# Shaping a nanobody interface with an anti-sigma factor antagonist

The nanobody covers a largely helical surface of an anti-sigma factor antagonist from Planctomycetota. Hydrophobic side chains lie beside acidic ones on these helices, and the adjoining loops carry several basic residues.

Target sequence: MTERQHIVVTIIGELANVRFVDKRITDSANIEDLGEELFSLVTQDRMKHILLNFLGVEFMSSAALNKLITLDKKVKEVGGILRLCCLKDEIMEVFVLTRLNRVFDIRKTEAEALRAFGAES

Starting nanobody: QVQLQESGGGLVQPGGSLRLSCAASGRTRSTKNISWFRQAPGKEREFVAVAKKRSIMQFYADSVQGRFTVSRDDAKNTVYLQMNSLKPEDTAVYYCAIFVRKSFGEFDFYWGQGTQVTVSA

In silico complex, binder last:
Amino acid sequence: MTERQHIVVTIIGELANVRFVDKRITDSANIEDLGEELFSLVTQDRMKHILLNFLGVEFMSSAALNKLITLDKKVKEVGGILRLCCLKDEIMEVFVLTRLNRVFDIRKTEAEALRAFGAES
Amino acid sequence: QVQLQESGGGLVQPGGSLRLSCAASGRTRSTKNISWFRQAPGKEREFVAVAKKRSIMQFYADSVQGRFTVSRDDAKNTVYLQMNSLKPEDTAVYYCAIFVRKSFGEFDFYWGQGTQVTVSA
């Protein structure tokens, strides 16, 4: 696995199960690094199934959300599936306000998300 | 119930500034979640900014980041939108809204009447 500063990745079969290191994802330099780390899951590690677990994340800027949109595009280009889970109410509010809740497959818990990936295979 | 009244709209030249106000009256116990939206002719209403009571939870649409600033005066139950460096594409009816959480990922919105902002030479 590539060394990463902003995410922690656990491989479960064909799935990359991703946690974020930072509680607040707002700094522009860190967001670029975060984006590169996320994209490398597809471009370097060749993962098609990615779960982003937001447990512990308290805030994200619009720039960070744009990286997630780009990741979703990259995952779809390779025929993969991206899901999100464990969004705090404050984070979910931003997704609703910006209509990103209509773009992403968001599950309440990690267990629900993992079951969805299991049903795919 | 709660009533929202926007003010401060008008005609302004490109590069100019306006300050919008959103005053809440009536039963205002949910005013901590006031947000700004806008609707240009022929387009869907879109998110602009949200001003939560805790100032660290301000969030902006990409199109206005760095140009618009949202703020609160809790003593007056009023939220402001400072709009700088205005462009013709900022022309819209601007609405404030209170959003109230019903359940995970479901929110009710309570809208003001709107105020017209026109950016034209």

All structures here are computed, and each statement about binding is a prediction drawn from the modelled interface, not a measurement. Numbering is sequential along each chain and follows no antibody scheme. Each round changes the working design, meaning the best nanobody so far.

## CDR3 and the surface around target Leu97

Round 1 makes the change F99Y in CDR3, where Phe99 rests against target Glu93 and Leu97. Placed in the working design, it shifts predicted binding favorably and is kept. Tyr99 retains both contacts, although a backbone hydrogen bond between binder Arg45 and target Arg99 is lost. A ring bearing a hydroxyl plausibly suits this boundary between hydrophobic and acidic surface.

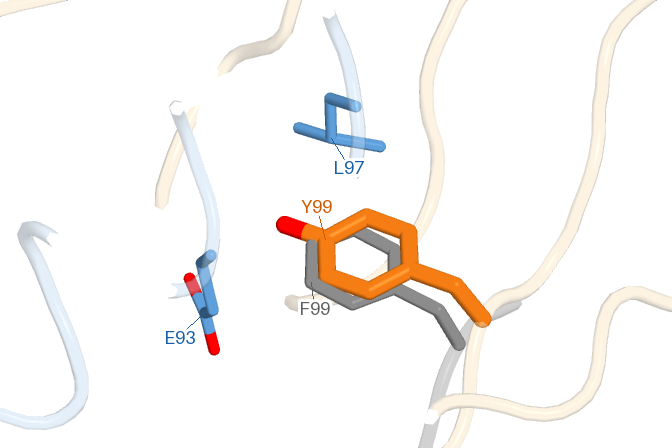
F99Y beside target Glu93 and Leu97, with the old side chain gray, the new one orange and target residues blue. Throughout, dashed lines are the polar contacts of just the one model drawn; the text goes by what most predictions agree on, which may be fewer bonds.

Round 2 tries F109M at a CDR3 ring touching target Val96 and Leu97. The variant is predicted to roughly match the working design, which stays as it is. Met109 reaches only Leu97, while binder Phe107 also meets that leucine and binder Gly105 gains a backbone hydrogen bond to target Asn101. A flexible hydrophobic side chain seems an adequate substitute.

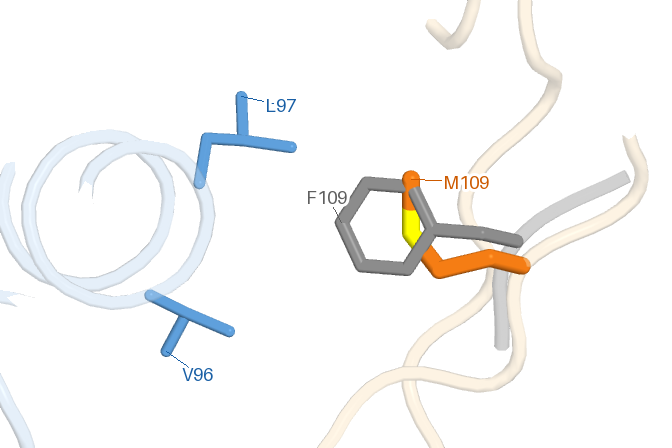
F109M with target Val96 and Leu97.

Round 3 introduces G105L at a CDR3 glycine that only grazes target Met92, Val96 and Asn101. The change seems to help modelled binding and is carried forward. Leu105 lies against target Met92 and Ile106 and forms a backbone hydrogen bond to Asn101. Binder Phe104 gains contact with target Arg107, while binder Phe109 leaves Val96. The leucine probably fills space that glycine leaves empty.

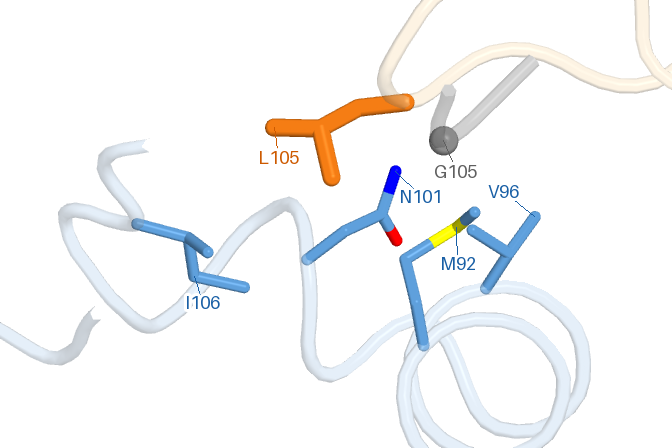
G105L with target Met92, Val96, Asn101 and Ile106.

Round 4, F109G, replaces the binder ring resting on target Leu97. We expect far weaker binding than the working design's, so Phe109 stays. Gly109 makes no lasting contact, and gains elsewhere, including a hydrogen bond from binder Asp62 to target Ser62, do not compensate. Since methionine is tolerated, the position appears to need hydrophobic bulk more than aromaticity.

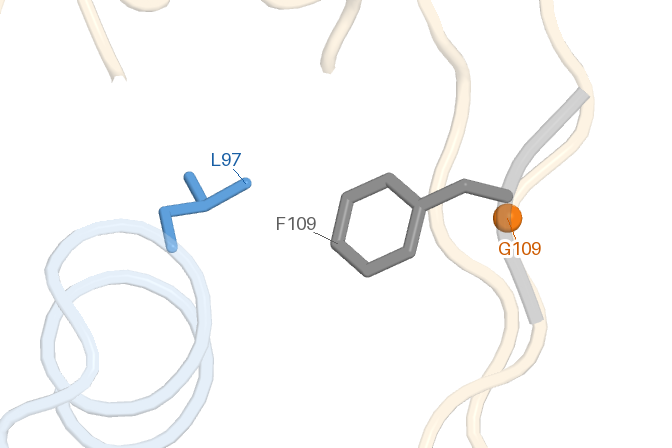
F109G with target Leu97.

Round 5 combines L105F and F107H in CDR3. Leu105 engages target Met92, Ile106 and Asn101, and Phe107 covers target Glu93 and Val96. Together the changes shift predicted binding sharply for the worse, and neither is kept. Phe105 merely brushes Ile106 and lacks the backbone hydrogen bond, while His107 holds only Val96. Poor fit at 105 or added polarity at 107 could be responsible, but the pair does not separate them.

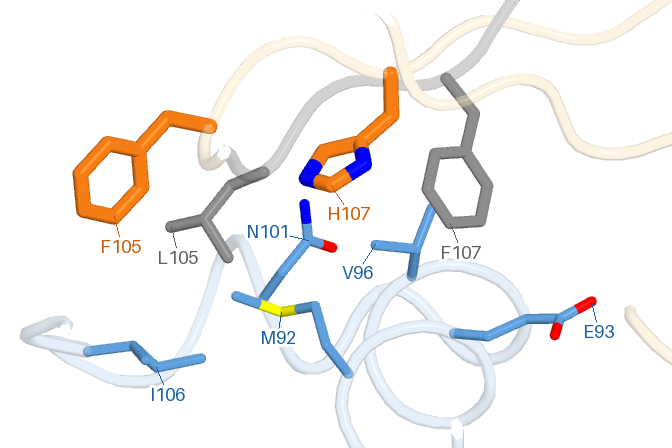
L105F and F107H with target Met92, Glu93, Val96, Asn101 and Ile106.

Round 6 tests S35G in CDR1, where Ser35 lightly touches target Leu97. The working design is predicted to remain the better binder and keeps its serine. Gly35 has no stable contact, binder Lys52 loses its hydrogen bond to the backbone of target Glu90, and binder Met57 leaves target Thr26. The serine may support neighboring CDR2, as its own contact explains little.

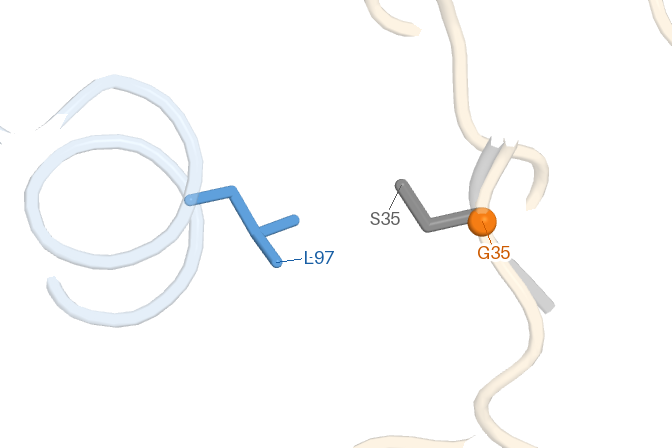
S35G with target Leu97.

## The aromatic contacts of CDR2 and CDR3

Round 7 makes F59R in CDR2. Binder Phe59 sits among the target's own Phe59, Ser61, Ser62, Leu65, Val94 and Thr98. The change seems to hurt predicted binding severely and is dropped. The variant cannot be placed reliably on the target, so its contacts are unknown. Burying a charge in this uncharged pocket is probably costly.

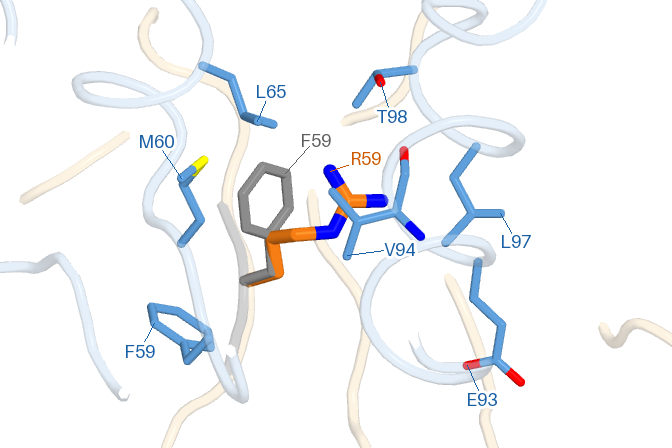
F59R laid onto the earlier design's pose, with target Phe59, Leu65, Val94 and Thr98 among the residues shown.

Round 8 applies F107R to the CDR3 ring covering target Glu93 and Val96. Binding is expected to be much weaker, and Phe107 stays. Arg107 touches Val96 but forms no salt bridge with Glu93. Binder Tyr99 loses target Leu97, and binder Leu105 loses target Ile106 and Asn101, suggesting that the ring helps seat the whole loop.

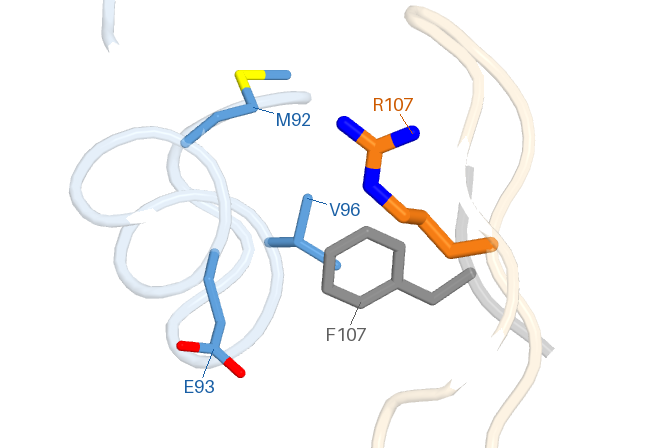
F107R with target Met92, Glu93 and Val96.

Round 9 introduces F104D in CDR3, where Phe104 lies along target Ile106, Arg107 and Lys108. It produces a large unfavorable shift in computed binding and is discarded. Asp104 forms a salt bridge with Lys108, but the ring's packing disappears and binder Leu105 loses Ile106. Arginine and lysine have long nonpolar stems, and covering this stretch seems worth more than pairing with a charged tip.

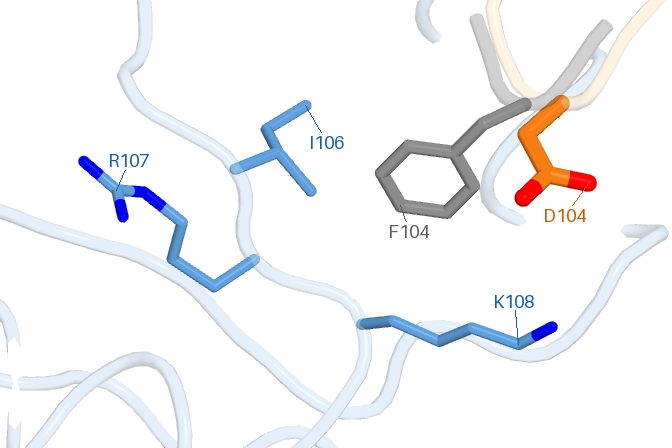
F104D with target Ile106, Arg107 and Lys108.

Round 10 tries F59V, replacing the CDR2 ring in the pocket around target Leu65 and Val94. The working design is predicted to be the better binder by far and is retained. Val59 reaches only Val94, and hydrogen bonds from binder Lys52 and Asp62 to target Glu90 and Ser62, respectively, are lost. Valine is hydrophobic but probably too small to span the pocket.

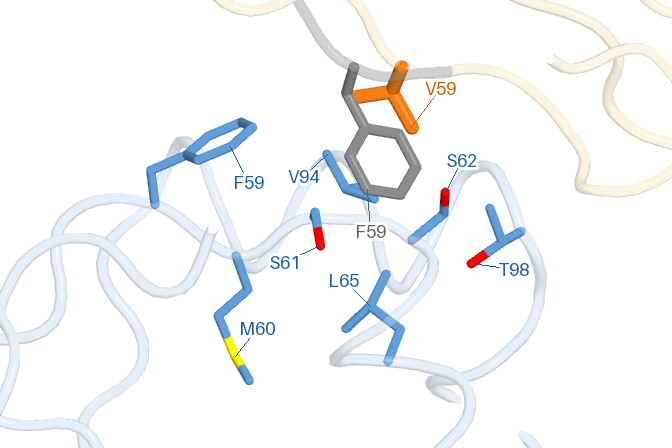
F59V with target Phe59, Met60, Ser61, Ser62, Leu65, Val94 and Thr98.

Round 11 pairs F59L, in that same pocket, with L105I, at the leucine contacting target Met92, Ile106 and Asn101. The pair seems to harm modelled binding greatly and is set aside. Leu59 finds no persistent contact, whereas Ile105 keeps Met92 and the backbone hydrogen bond but loses Ile106. The other results at binder position 59 make the missing ring a likely cause, though neither change is isolated.

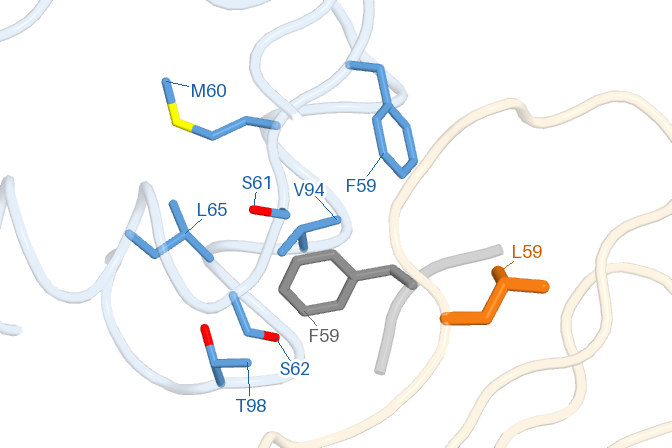
F59L with target Phe59, Met60, Ser61, Ser62, Leu65, Val94 and Thr98.

Round 12 makes F104Q at the binder ring lying along target Ile106 through Lys108. We expect far weaker binding, and Phe104 remains. Gln104 only skims Lys108, and binder Leu105 again loses Ile106. As with aspartate, a polar side chain appears unable to replace the ring's broad surface.

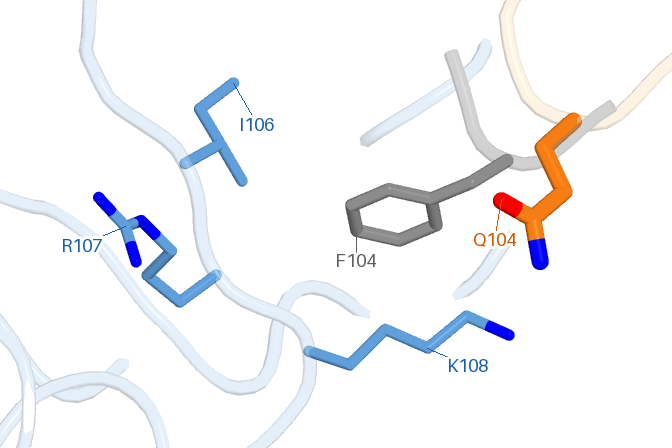
F104Q with target Ile106, Arg107 and Lys108.

Round 13 combines R101K and F104Y. In CDR3, Arg101 forms a salt bridge with target Asp89, and Phe104 covers target Ile106 through Lys108. The changes shift predicted binding unfavorably and are not kept. Lys101 scarcely reaches Asp89 and Tyr104 contacts only Lys108, although binder Tyr99 gains a hydrogen bond to target Glu93. Either lysine's shorter reach or the new hydroxyl could contribute.

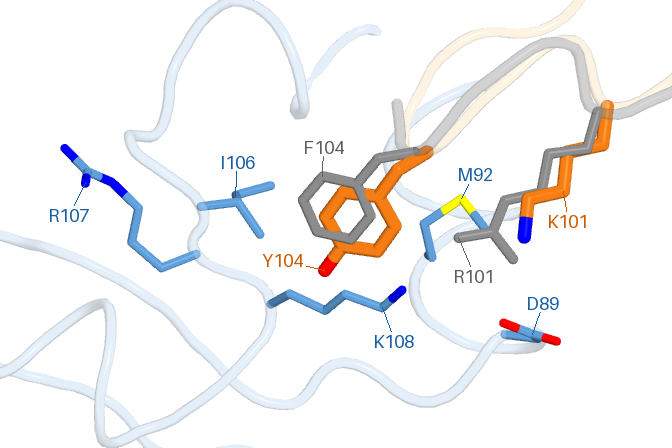
R101K and F104Y with target Asp89, Met92, Ile106, Arg107 and Lys108.

Round 14 tests F104Y alone, at the same ring beside target Ile106 through Lys108. The working design is again predicted to bind better and stays unchanged. Tyr104 meets target Met92 and Lys108 but gives up Ile106 and Arg107, perhaps because the hydroxyl repositions the ring. Tyrosine thus carries a penalty by itself, smaller than that of aspartate or glutamine, while the effect of R101K remains unresolved.

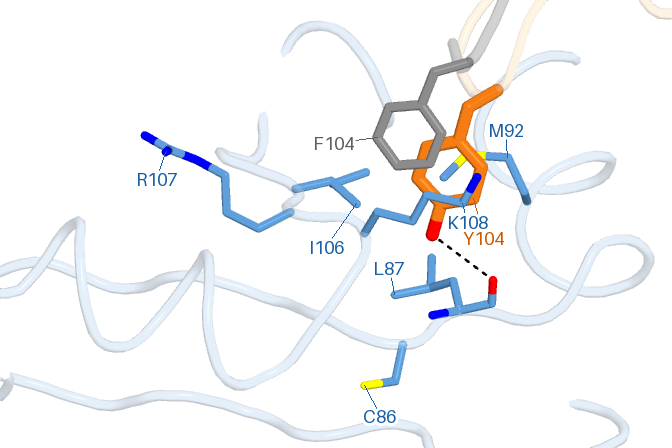
F104Y with target Cys86, Leu87, Met92, Ile106, Arg107 and Lys108.

## The CDR2 edge of the interface

Round 15 introduces M57N and Q58N in CDR2. Met57 leans on target Thr26 and Phe59, and Gln58 has only marginal contact with the latter. The pair seems to help predicted binding, and both changes are kept. Asn57 forms hydrogen bonds with target Arg24 and Glu90, while Asn58 stays marginal. Binder Ile56 gains packing and a backbone hydrogen bond with Arg24, and binder Tyr99 hydrogen-bonds to target Glu93. A short amide plausibly suits this charged edge, but neither change can be credited alone.

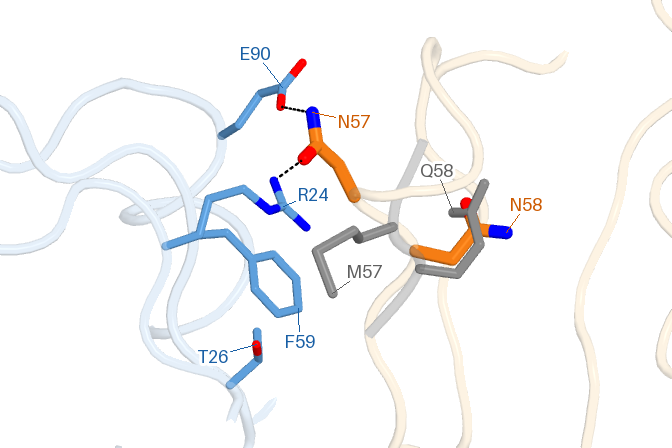
M57N and Q58N with target Arg24, Thr26, Phe59 and Glu90.

## The interface as a whole

The best design overall carries F99Y, G105L, M57N and Q58N. Its interface is modelled with confidence, and it is predicted to bind far better than the starting nanobody.

Final nanobody: QVQLQESGGGLVQPGGSLRLSCAASGRTRSTKNISWFRQAPGKEREFVAVAKKRSINNFYADSVQGRFTVSRDDAKNTVYLQMNSLKPEDTAVYYCAIYVRKSFLEFDFYWGQGTQVTVSA

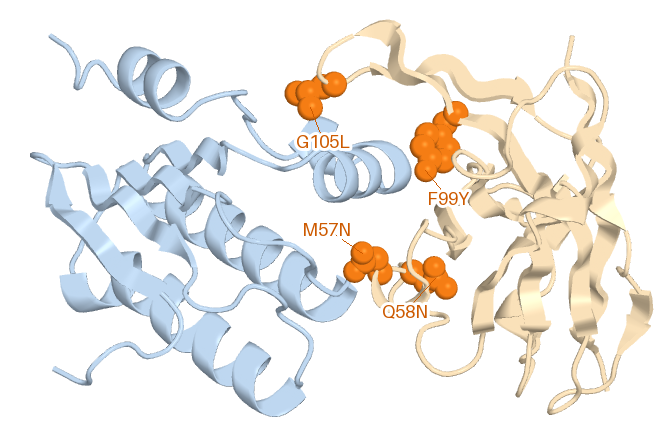
The whole final complex, with the target pale blue, the binder pale orange and side chains that differ from the start shown as orange spheres.

The predictions favor a binder anchored by phenylalanines: Phe59 in the pocket around target Leu65 and Val94, Phe104 along target Ile106 through Lys108, and Phe107 over target Glu93 and Val96. They also favor leucine at binder position 105, against target Met92 and Ile106. Target Leu97 is enclosed by binder Phe37, Phe47 and Val50, with tyrosine preferred to phenylalanine at 99 and a bulky hydrophobic residue, phenylalanine or methionine, at 109.

Around this core, the favored design places polar partners. These include the asparagine pair at binder positions 57 and 58, and salt bridges from binder Glu44, Lys52 and Arg101 to target Arg99, Glu93 and Asp89, respectively. The predictions argue against glycine at binder positions 35 and 109, smaller side chains at 59, and trading the anchoring rings for charged or polar residues, even where an opposite charge lies close by on the target.